# Substitutions in a nanobody against a peptidase A1 domain-containing protein

The target is a peptidase A1 domain-containing protein from a Chloroflexota bacterium.

Target sequence: MAQYTNGFDSYQVFYYSGPTQFLAVIQVYASGVFNGRIGFYPDAGPVIPNGEIQPTGVKVPAINYPISHFDAVMGILRFEKPLYIFLDTGTGVGFLGTAQPEPVGEQEGK

Starting nanobody, numbered sequentially rather than by an antibody scheme: QVQLVETGGGLVQPGGSLRLSCTASGFTLGYYYTTWYRQAPGKQRELVAVITSSGDRTNYTDSVRGRFTISRDNTKNMVYLQMNSLKPEDTAVYYCNVEWNGSWGQGTQVTVSS

Predicted structure:
Amino acid sequence: MAQYTNGFDSYQVFYYSGPTQFLAVIQVYASGVFNGRIGFYPDAGPVIPNGEIQPTGVKVPAINYPISHFDAVMGILRFEKPLYIFLDTGTGVGFLGTAQPEPVGEQEGK
Amino acid sequence: QVQLVETGGGLVQPGGSLRLSCTASGFTLGYYYTTWYRQAPGKQRELVAVITSSGDRTNYTDSVRGRFTISRDNTKNMVYLQMNSLKPEDTAVYYCNVEWNGSWGQGTQVTVSS
């Protein structure tokens, strides 16, 4: 089991036009290093569970939402700082979160 | 070169079982989610089952839930689909794929008929 708290400072959005597993993906980066993924699956299909991926050989969290939540997630990304992805692989619970920048979040850059 | 190979299809009577296998060359399947899809003649390709990279979570489309089981053996770089209680409606070409890969293998034909 692993828990992830993966902060990020930039992201790329991929909105797919083809028949793919995800209709959109947001890749997140901490200082240019790939650090997690947010996937958006079709509302009509089965829920795609959260989990780990390692496309660069290093395990990172992958959390997923229905595509109908895409605008809400983009709202958090555009207006909130700092940002992180949480994932507990034991429970499958994951979320996109913010942290206070002052007493707690300032030391968490490692 | 990234390639996915599906095997294990065949002709089977209603109520029968088949086990499909998915293997990859050029990359490690265990790094990614793997999804089984199927496509019947004249229909769009549909998701059948999905498994997380570690294999700890799975999900299925409703029409196969309770009859099909997706699994993986990351030490062998393989993903499987166990299909039980097969129905004529399950007749299709079955494909495996990973997240972003836009290329499809040949698939494996499953035919359920009496």

All structures and binding effects here are computed, not measured, and may be mistaken.

## Design 1: R57→L

In CDR2, the binder's R57 rests against target P49 and G92 and hydrogen-bonds to the backbone of target T89, G90 and T91. Next to the starting nanobody, our first incumbent, the R57→L variant is predicted to bind worse. It has no reliable bound pose, plausibly because leucine's side chain cannot make those hydrogen bonds. R57 stays.

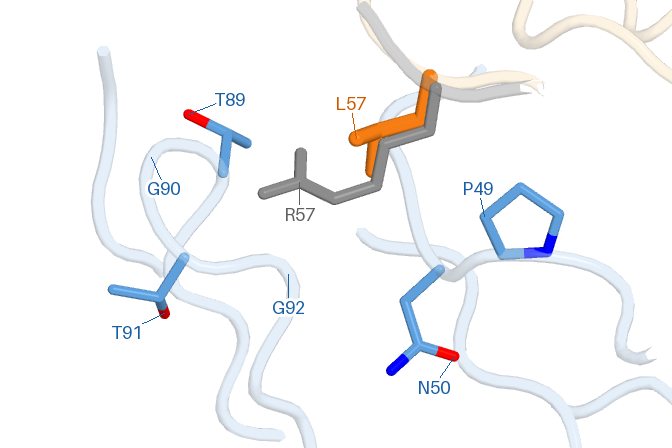
R57→L near target P49 and T89 to G92, with the old side chain gray, the new one orange and target residues blue. These views use one predicted model apiece and draw its polar contacts as dashes; a bond that most other predictions lack is treated as absent in the text.

## Design 2: Y33→F

The binder's Y33, in CDR1, lies against target I48, P49 and I53 and hydrogen-bonds to the backbone of P49 and G51. When binding is computed for Y33→F, the result is a gain over the incumbent.

F33 gives up the hydrogen bonds but extends its packing to target N50 and G51, while binder Y37 now meets target Q21. Without a hydroxyl to accommodate, the ring may settle more snugly in this particular sequence. The variant becomes the incumbent.

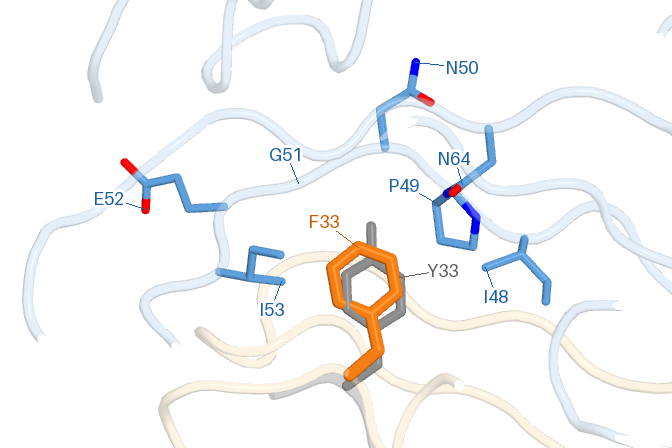
Y33→F beside target I48 to I53 and N64.

## Design 3: R57→H and E99→R

Binder R57 bonds to the target's loop at T89, G90 and T91, while E99, in CDR3, forms a salt bridge with target R37 and a backbone hydrogen bond to target Q21. Judged against the incumbent, this variant's predicted hold is far looser, and it is dropped.

No convincing complex emerges. Histidine may fall short of the loop, and arginine may repel target R37, but the two effects cannot be separated.

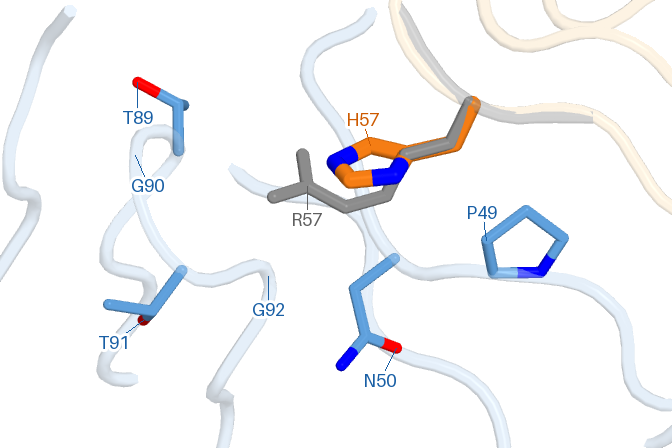
R57→H, overlaid on the earlier pose, near target P49 and T89 to G92.

## Design 4: F33→D, T52→D and S53→L

Binder F33 covers target I48 to G51 and I53. In CDR2, T52 touches target P49, and S53 hydrogen-bonds to the backbone of target E52. On evaluation, this variant is predicted to bind far more weakly than the incumbent, which stands.

The variant's placement is uncertain. Burying aspartate's charge against nonpolar side chains is one likely cost, and leucine's bulk could be another.

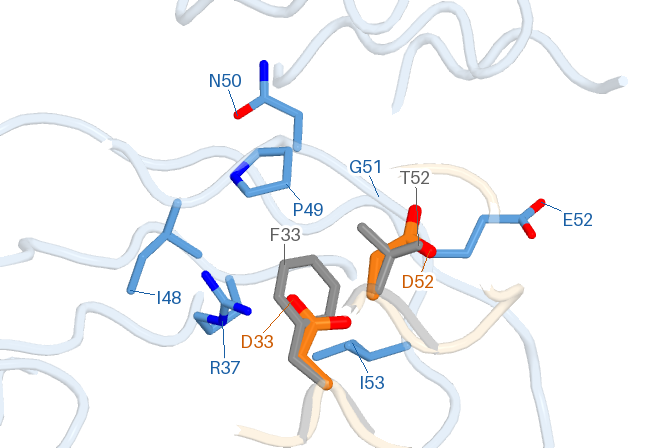
F33→D and T52→D, overlaid on the earlier pose, with target R37 and I48 to I53.

## Design 5: L29→S, Y31→F and S53→G

In CDR1, L29 has no lasting target contact, while Y31 leans on target Q54 and pairs with its backbone. Binder S53 bonds to the backbone of target E52. According to the structural model, these substitutions together increase binding, and all are carried forward.

S29 grazes target P55, F31 keeps tyrosine's contacts, and G53 pairs backbone to backbone with target E52. Binder S54 also gains a hydrogen bond to E52, as nearby packing shifts from target P46, P49 and N50 toward G51 and A62. Glycine may let CDR2 fit the target strand more closely, though its contribution is not isolated.

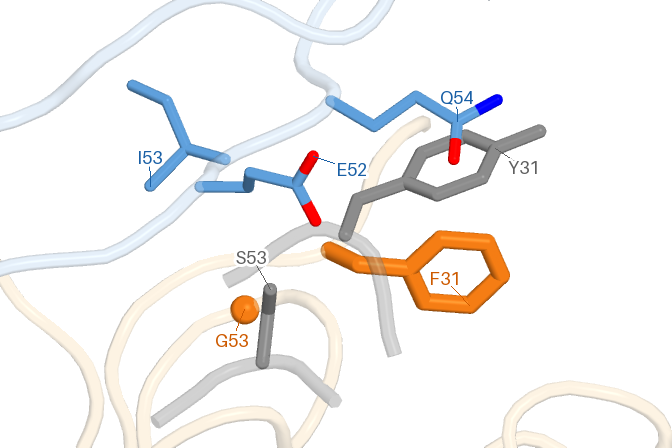
Y31→F and S53→G beside target E52, I53 and Q54.

## Design 6: F33→Y and N101→S

Binder F33 now contacts target I48, G51, I53 and A62, while N101, in CDR3, makes no steady contact. For this variant, we'd expect stronger binding than the incumbent's, so it takes over.

Y33 recovers its hydrogen bonds to the backbone of target P49 and G51, bonds to N64 and reaches F22. Binder D56 gains a hydrogen bond to the backbone of target E52, whereas S101 only brushes target T20. The hydroxyl's bonds are a plausible explanation, but this pair alone cannot establish that.

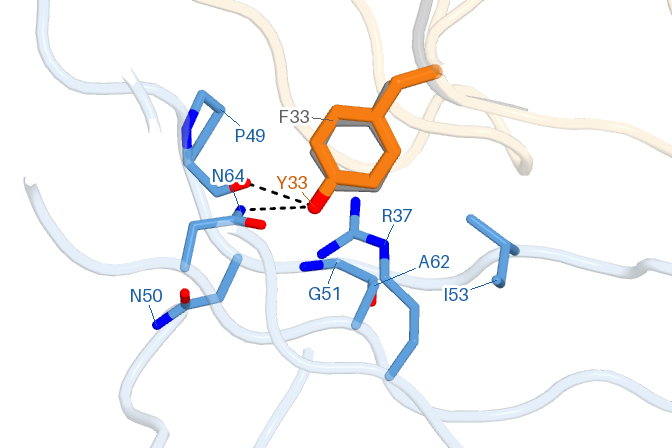
F33→Y among target P49, G51, I53, A62 and N64.

## Design 7: S54→P, D56→G and R57→Y

In CDR2, S54 and D56 both hydrogen-bond to target E52, although D56 also brings a like charge close to it. Binder R57 holds the target's T89 to G92 loop. Next to the incumbent, this variant binds far worse in the prediction and is set aside.

The model cannot place it reliably. Proline lacks a backbone NH and glycine a side chain, so lost hydrogen bonds, including arginine's, may outweigh any relief of repulsion.

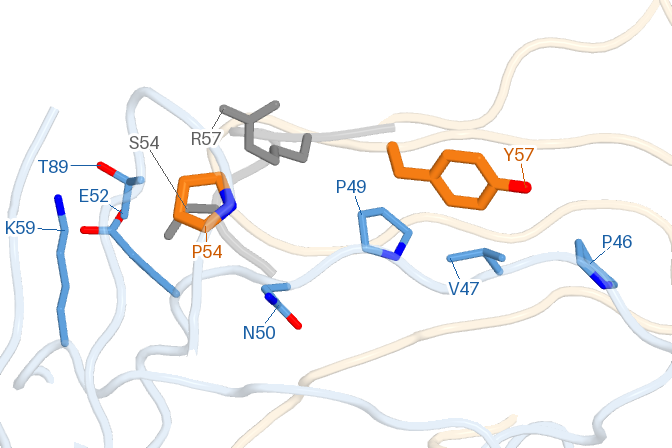
R57→Y and S54→P with target P49, N50, E52 and T89.

## Design 8: Y33→F

Binder Y33 sits among target F22, I48, I53 and A62, hydrogen-bonding to P49, G51 and N64. Computing binding for Y33→F in this background gives a large loss relative to the incumbent, so Y33 stays.

F33 retains much of the packing but none of those bonds, and binder D56 and R57 lose their bonds to the backbone of target E52 and T89, respectively. The same substitution is favored in design 2. The intervening changes may have positioned the ring where its hydroxyl is more useful, which shows why a substitution is worth retesting after its neighbors change.

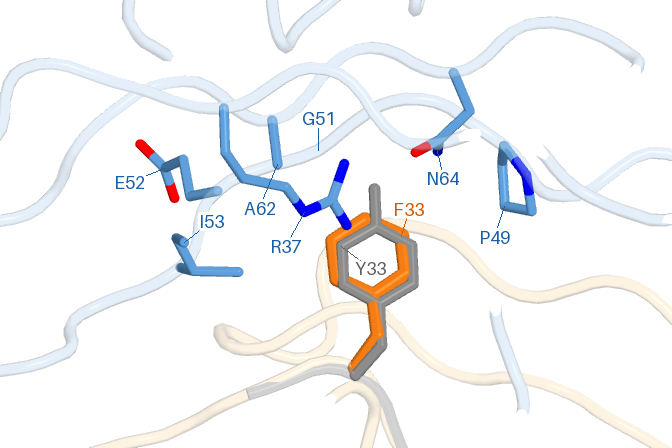
Y33→F among target P49, G51, I53, A62 and N64.

## Design 9: F31→Y, D56→G and E99→D

Binder F31 lies on target Q54, D56 contacts target G51 and E52, and E99 engages target Q21, F22 and R37. Judged against the incumbent, the variant's modelled grip is much looser, and nothing is kept.

Y31 shifts its packing to target K59, and G56 loses steady contact. D99 preserves the salt bridge but leaves target Q21 and F22. Binder Y33 also loses some packing, and G53 its backbone bond. Keeping the charge at position 99 apparently cannot offset these combined losses.

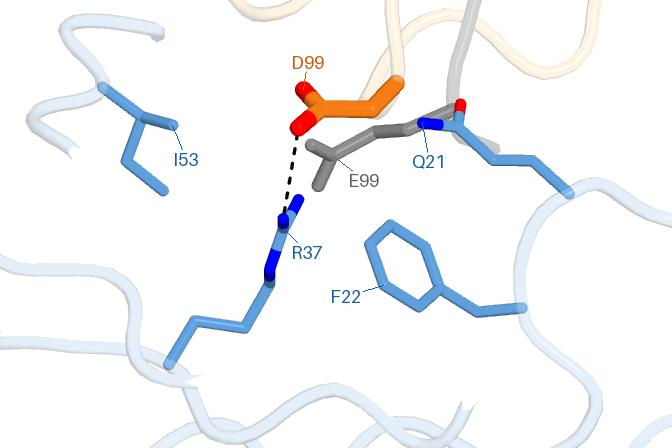
E99→D with target Q21, F22, R37 and I53.

## Design 10: T58→I and E99→Y

T58, in CDR2, only skims target P49, while binder E99 pairs with target R37. Once evaluated, this variant is expected to bind much more weakly than the incumbent and is discarded. No dependable pose is found. Tyrosine's inability to form the salt bridge is a likely cause, though I58 may contribute.

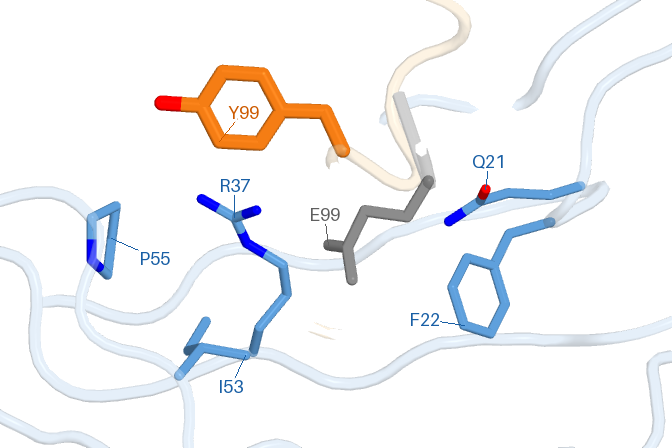
E99→Y near target Q21, F22, R37 and P55.

## Design 11: G30→M, Y32→W and Y33→S

In CDR1, G30 lightly touches target Q54 and P55, Y32 rests on P55, and Y33 fills the space by target I48 and I53. According to the model, the combination sharply decreases binding, so the incumbent remains.

The bound arrangement is unresolved. Serine probably cannot replace the ring at position 33, and the two larger residues may crowd the loop.

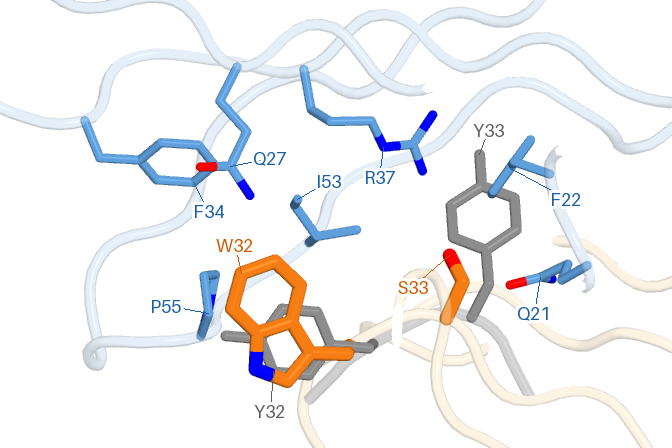
Y33→S and Y32→W with target F22, R37, I53 and P55.

## Design 12: F31→M, R57→K and N59→R

Binder F31 contacts target Q54, and R57 bonds to the backbone of target T89, G90 and T91. N59, in CDR2, touches target P49 and bonds to the backbone of V47. We'd expect this variant's binding to be far weaker than the incumbent's, and it is not retained.

M31 and R59 preserve their predecessors' contacts, but K57 keeps only target P49 and T89. This suggests, without proving, that lysine's charge cannot stand in for arginine's broad array of hydrogen-bond donors.

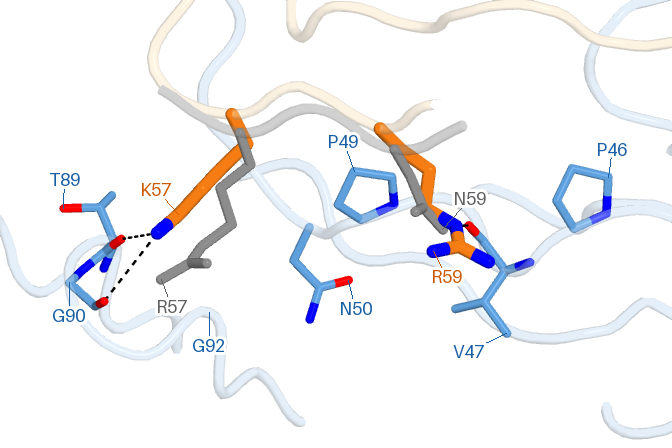
R57→K and N59→R near target V47, P49, T89 and G90.

## Design 13: S29→H

S29, in CDR1, makes only glancing contact with target Q54 and T56. Next to the incumbent, the S29→H variant is predicted to bind worse, so serine stays. H29 brushes target Q54 through G57, and these faint contacts do not explain the loss.

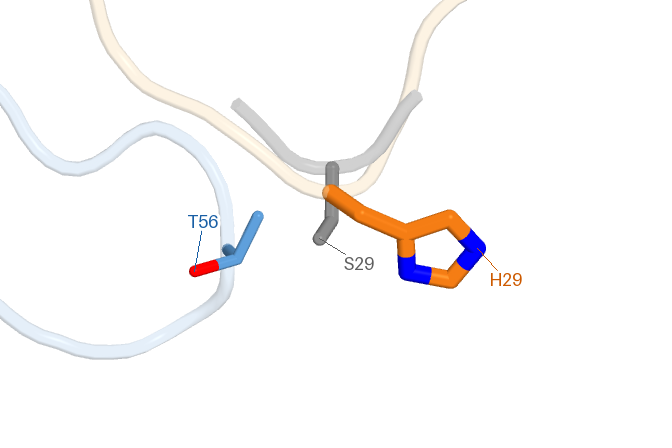
S29→H beside target T56.

## Design 14: V50→L, G53→M and E99→L

In CDR2, V50 presses on target I48 and G53 pairs with the backbone of target E52, while binder E99 bridges to target R37. The computed result for binding is a large loss relative to the incumbent, which is kept.

The variant finds no clear pose. Extra bulk in CDR2 and the missing negative charge could each be responsible.

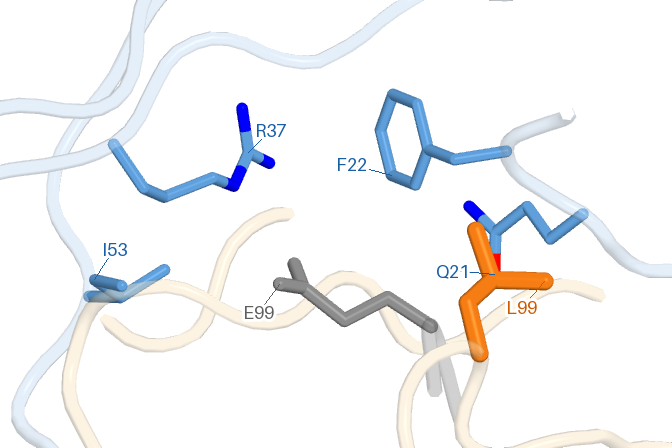
E99→L, overlaid on the earlier pose, with target Q21, F22 and R37.

## Design 15: G53→K

Binder G53 meets target E52 through a backbone hydrogen bond. Judged against the incumbent, the G53→K variant's predicted hold is far looser, and glycine remains. With no trustworthy pose to inspect, we can only infer that a long side chain obstructs the close approach of the backbones, despite lysine's potential attraction to E52.

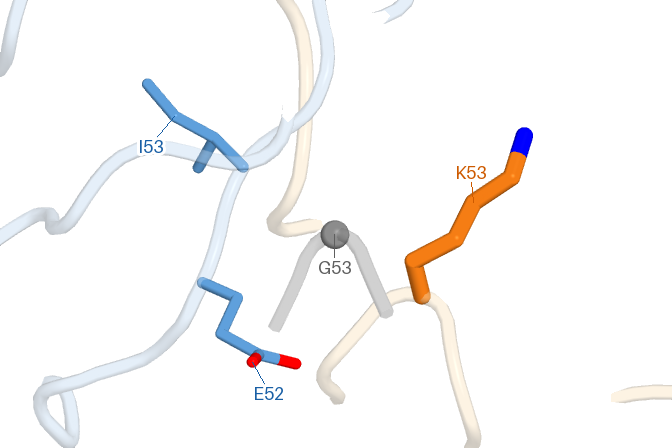
G53→K beside target E52 and I53.

## Design 16: E99→Q

Binder E99 contacts target Q21 and F22 and forms the salt bridge with R37. Evaluated alone, E99→Q gives a binder predicted to attach far more weakly than the incumbent, so E99 stays.

No credible complex is obtained. Glutamine is about the size of glutamate but neutral, which points to the charge as important here.

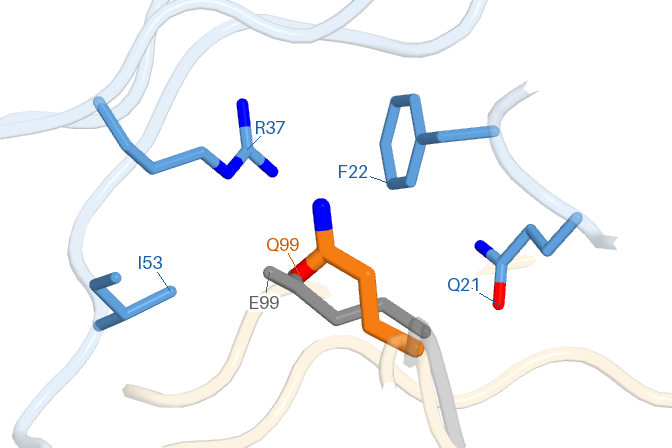
E99→Q, overlaid on the earlier pose, with target Q21, F22 and R37.

## What the predictions favor

The best overall is design 6, which carries L29→S, Y31→F, S53→G and N101→S and is predicted to bind far better than the starting nanobody.

Final sequence: QVQLVETGGGLVQPGGSLRLSCTASGFTSGFYYTTWYRQAPGKQRELVAVITGSGDRTNYTDSVRGRFTISRDNTKNMVYLQMNSLKPEDTAVYYCNVEWSGSWGQGTQVTVSS

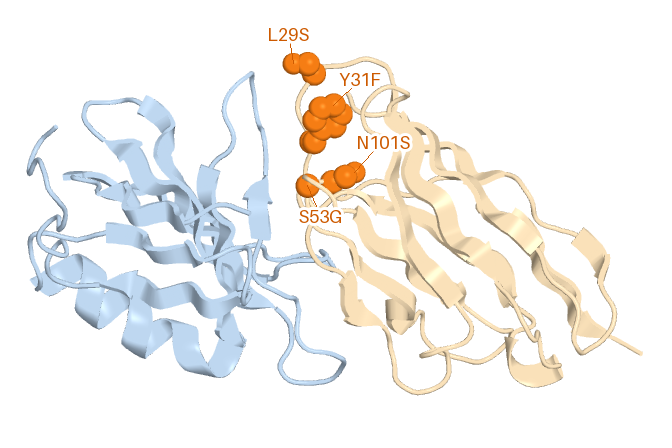
The final complex, with the target pale blue, the binder pale orange and side chains that differ from the start as orange spheres.

The predictions favor an interface carried by binder positions 33, 53, 57 and 99. Position 33 needs an aromatic ring against target I48 and I53, and in the final background that means tyrosine, with its hydrogen bonds to target P49, G51 and N64. Position 53 suits a small residue, glycine in the best design, which joins binder S54 in pairing with the backbone of target E52. Position 57 favors arginine for the backbone of target T89, G90 and T91, and position 99 favors glutamate opposite target R37. Binder F31, Y32, T35, L47, V50 and N59 supply supporting contacts.

The same predictions argue against losing the ring at 33, adding bulk at 53, replacing R57, neutralizing or reversing the charge at 99, and placing histidine at 29.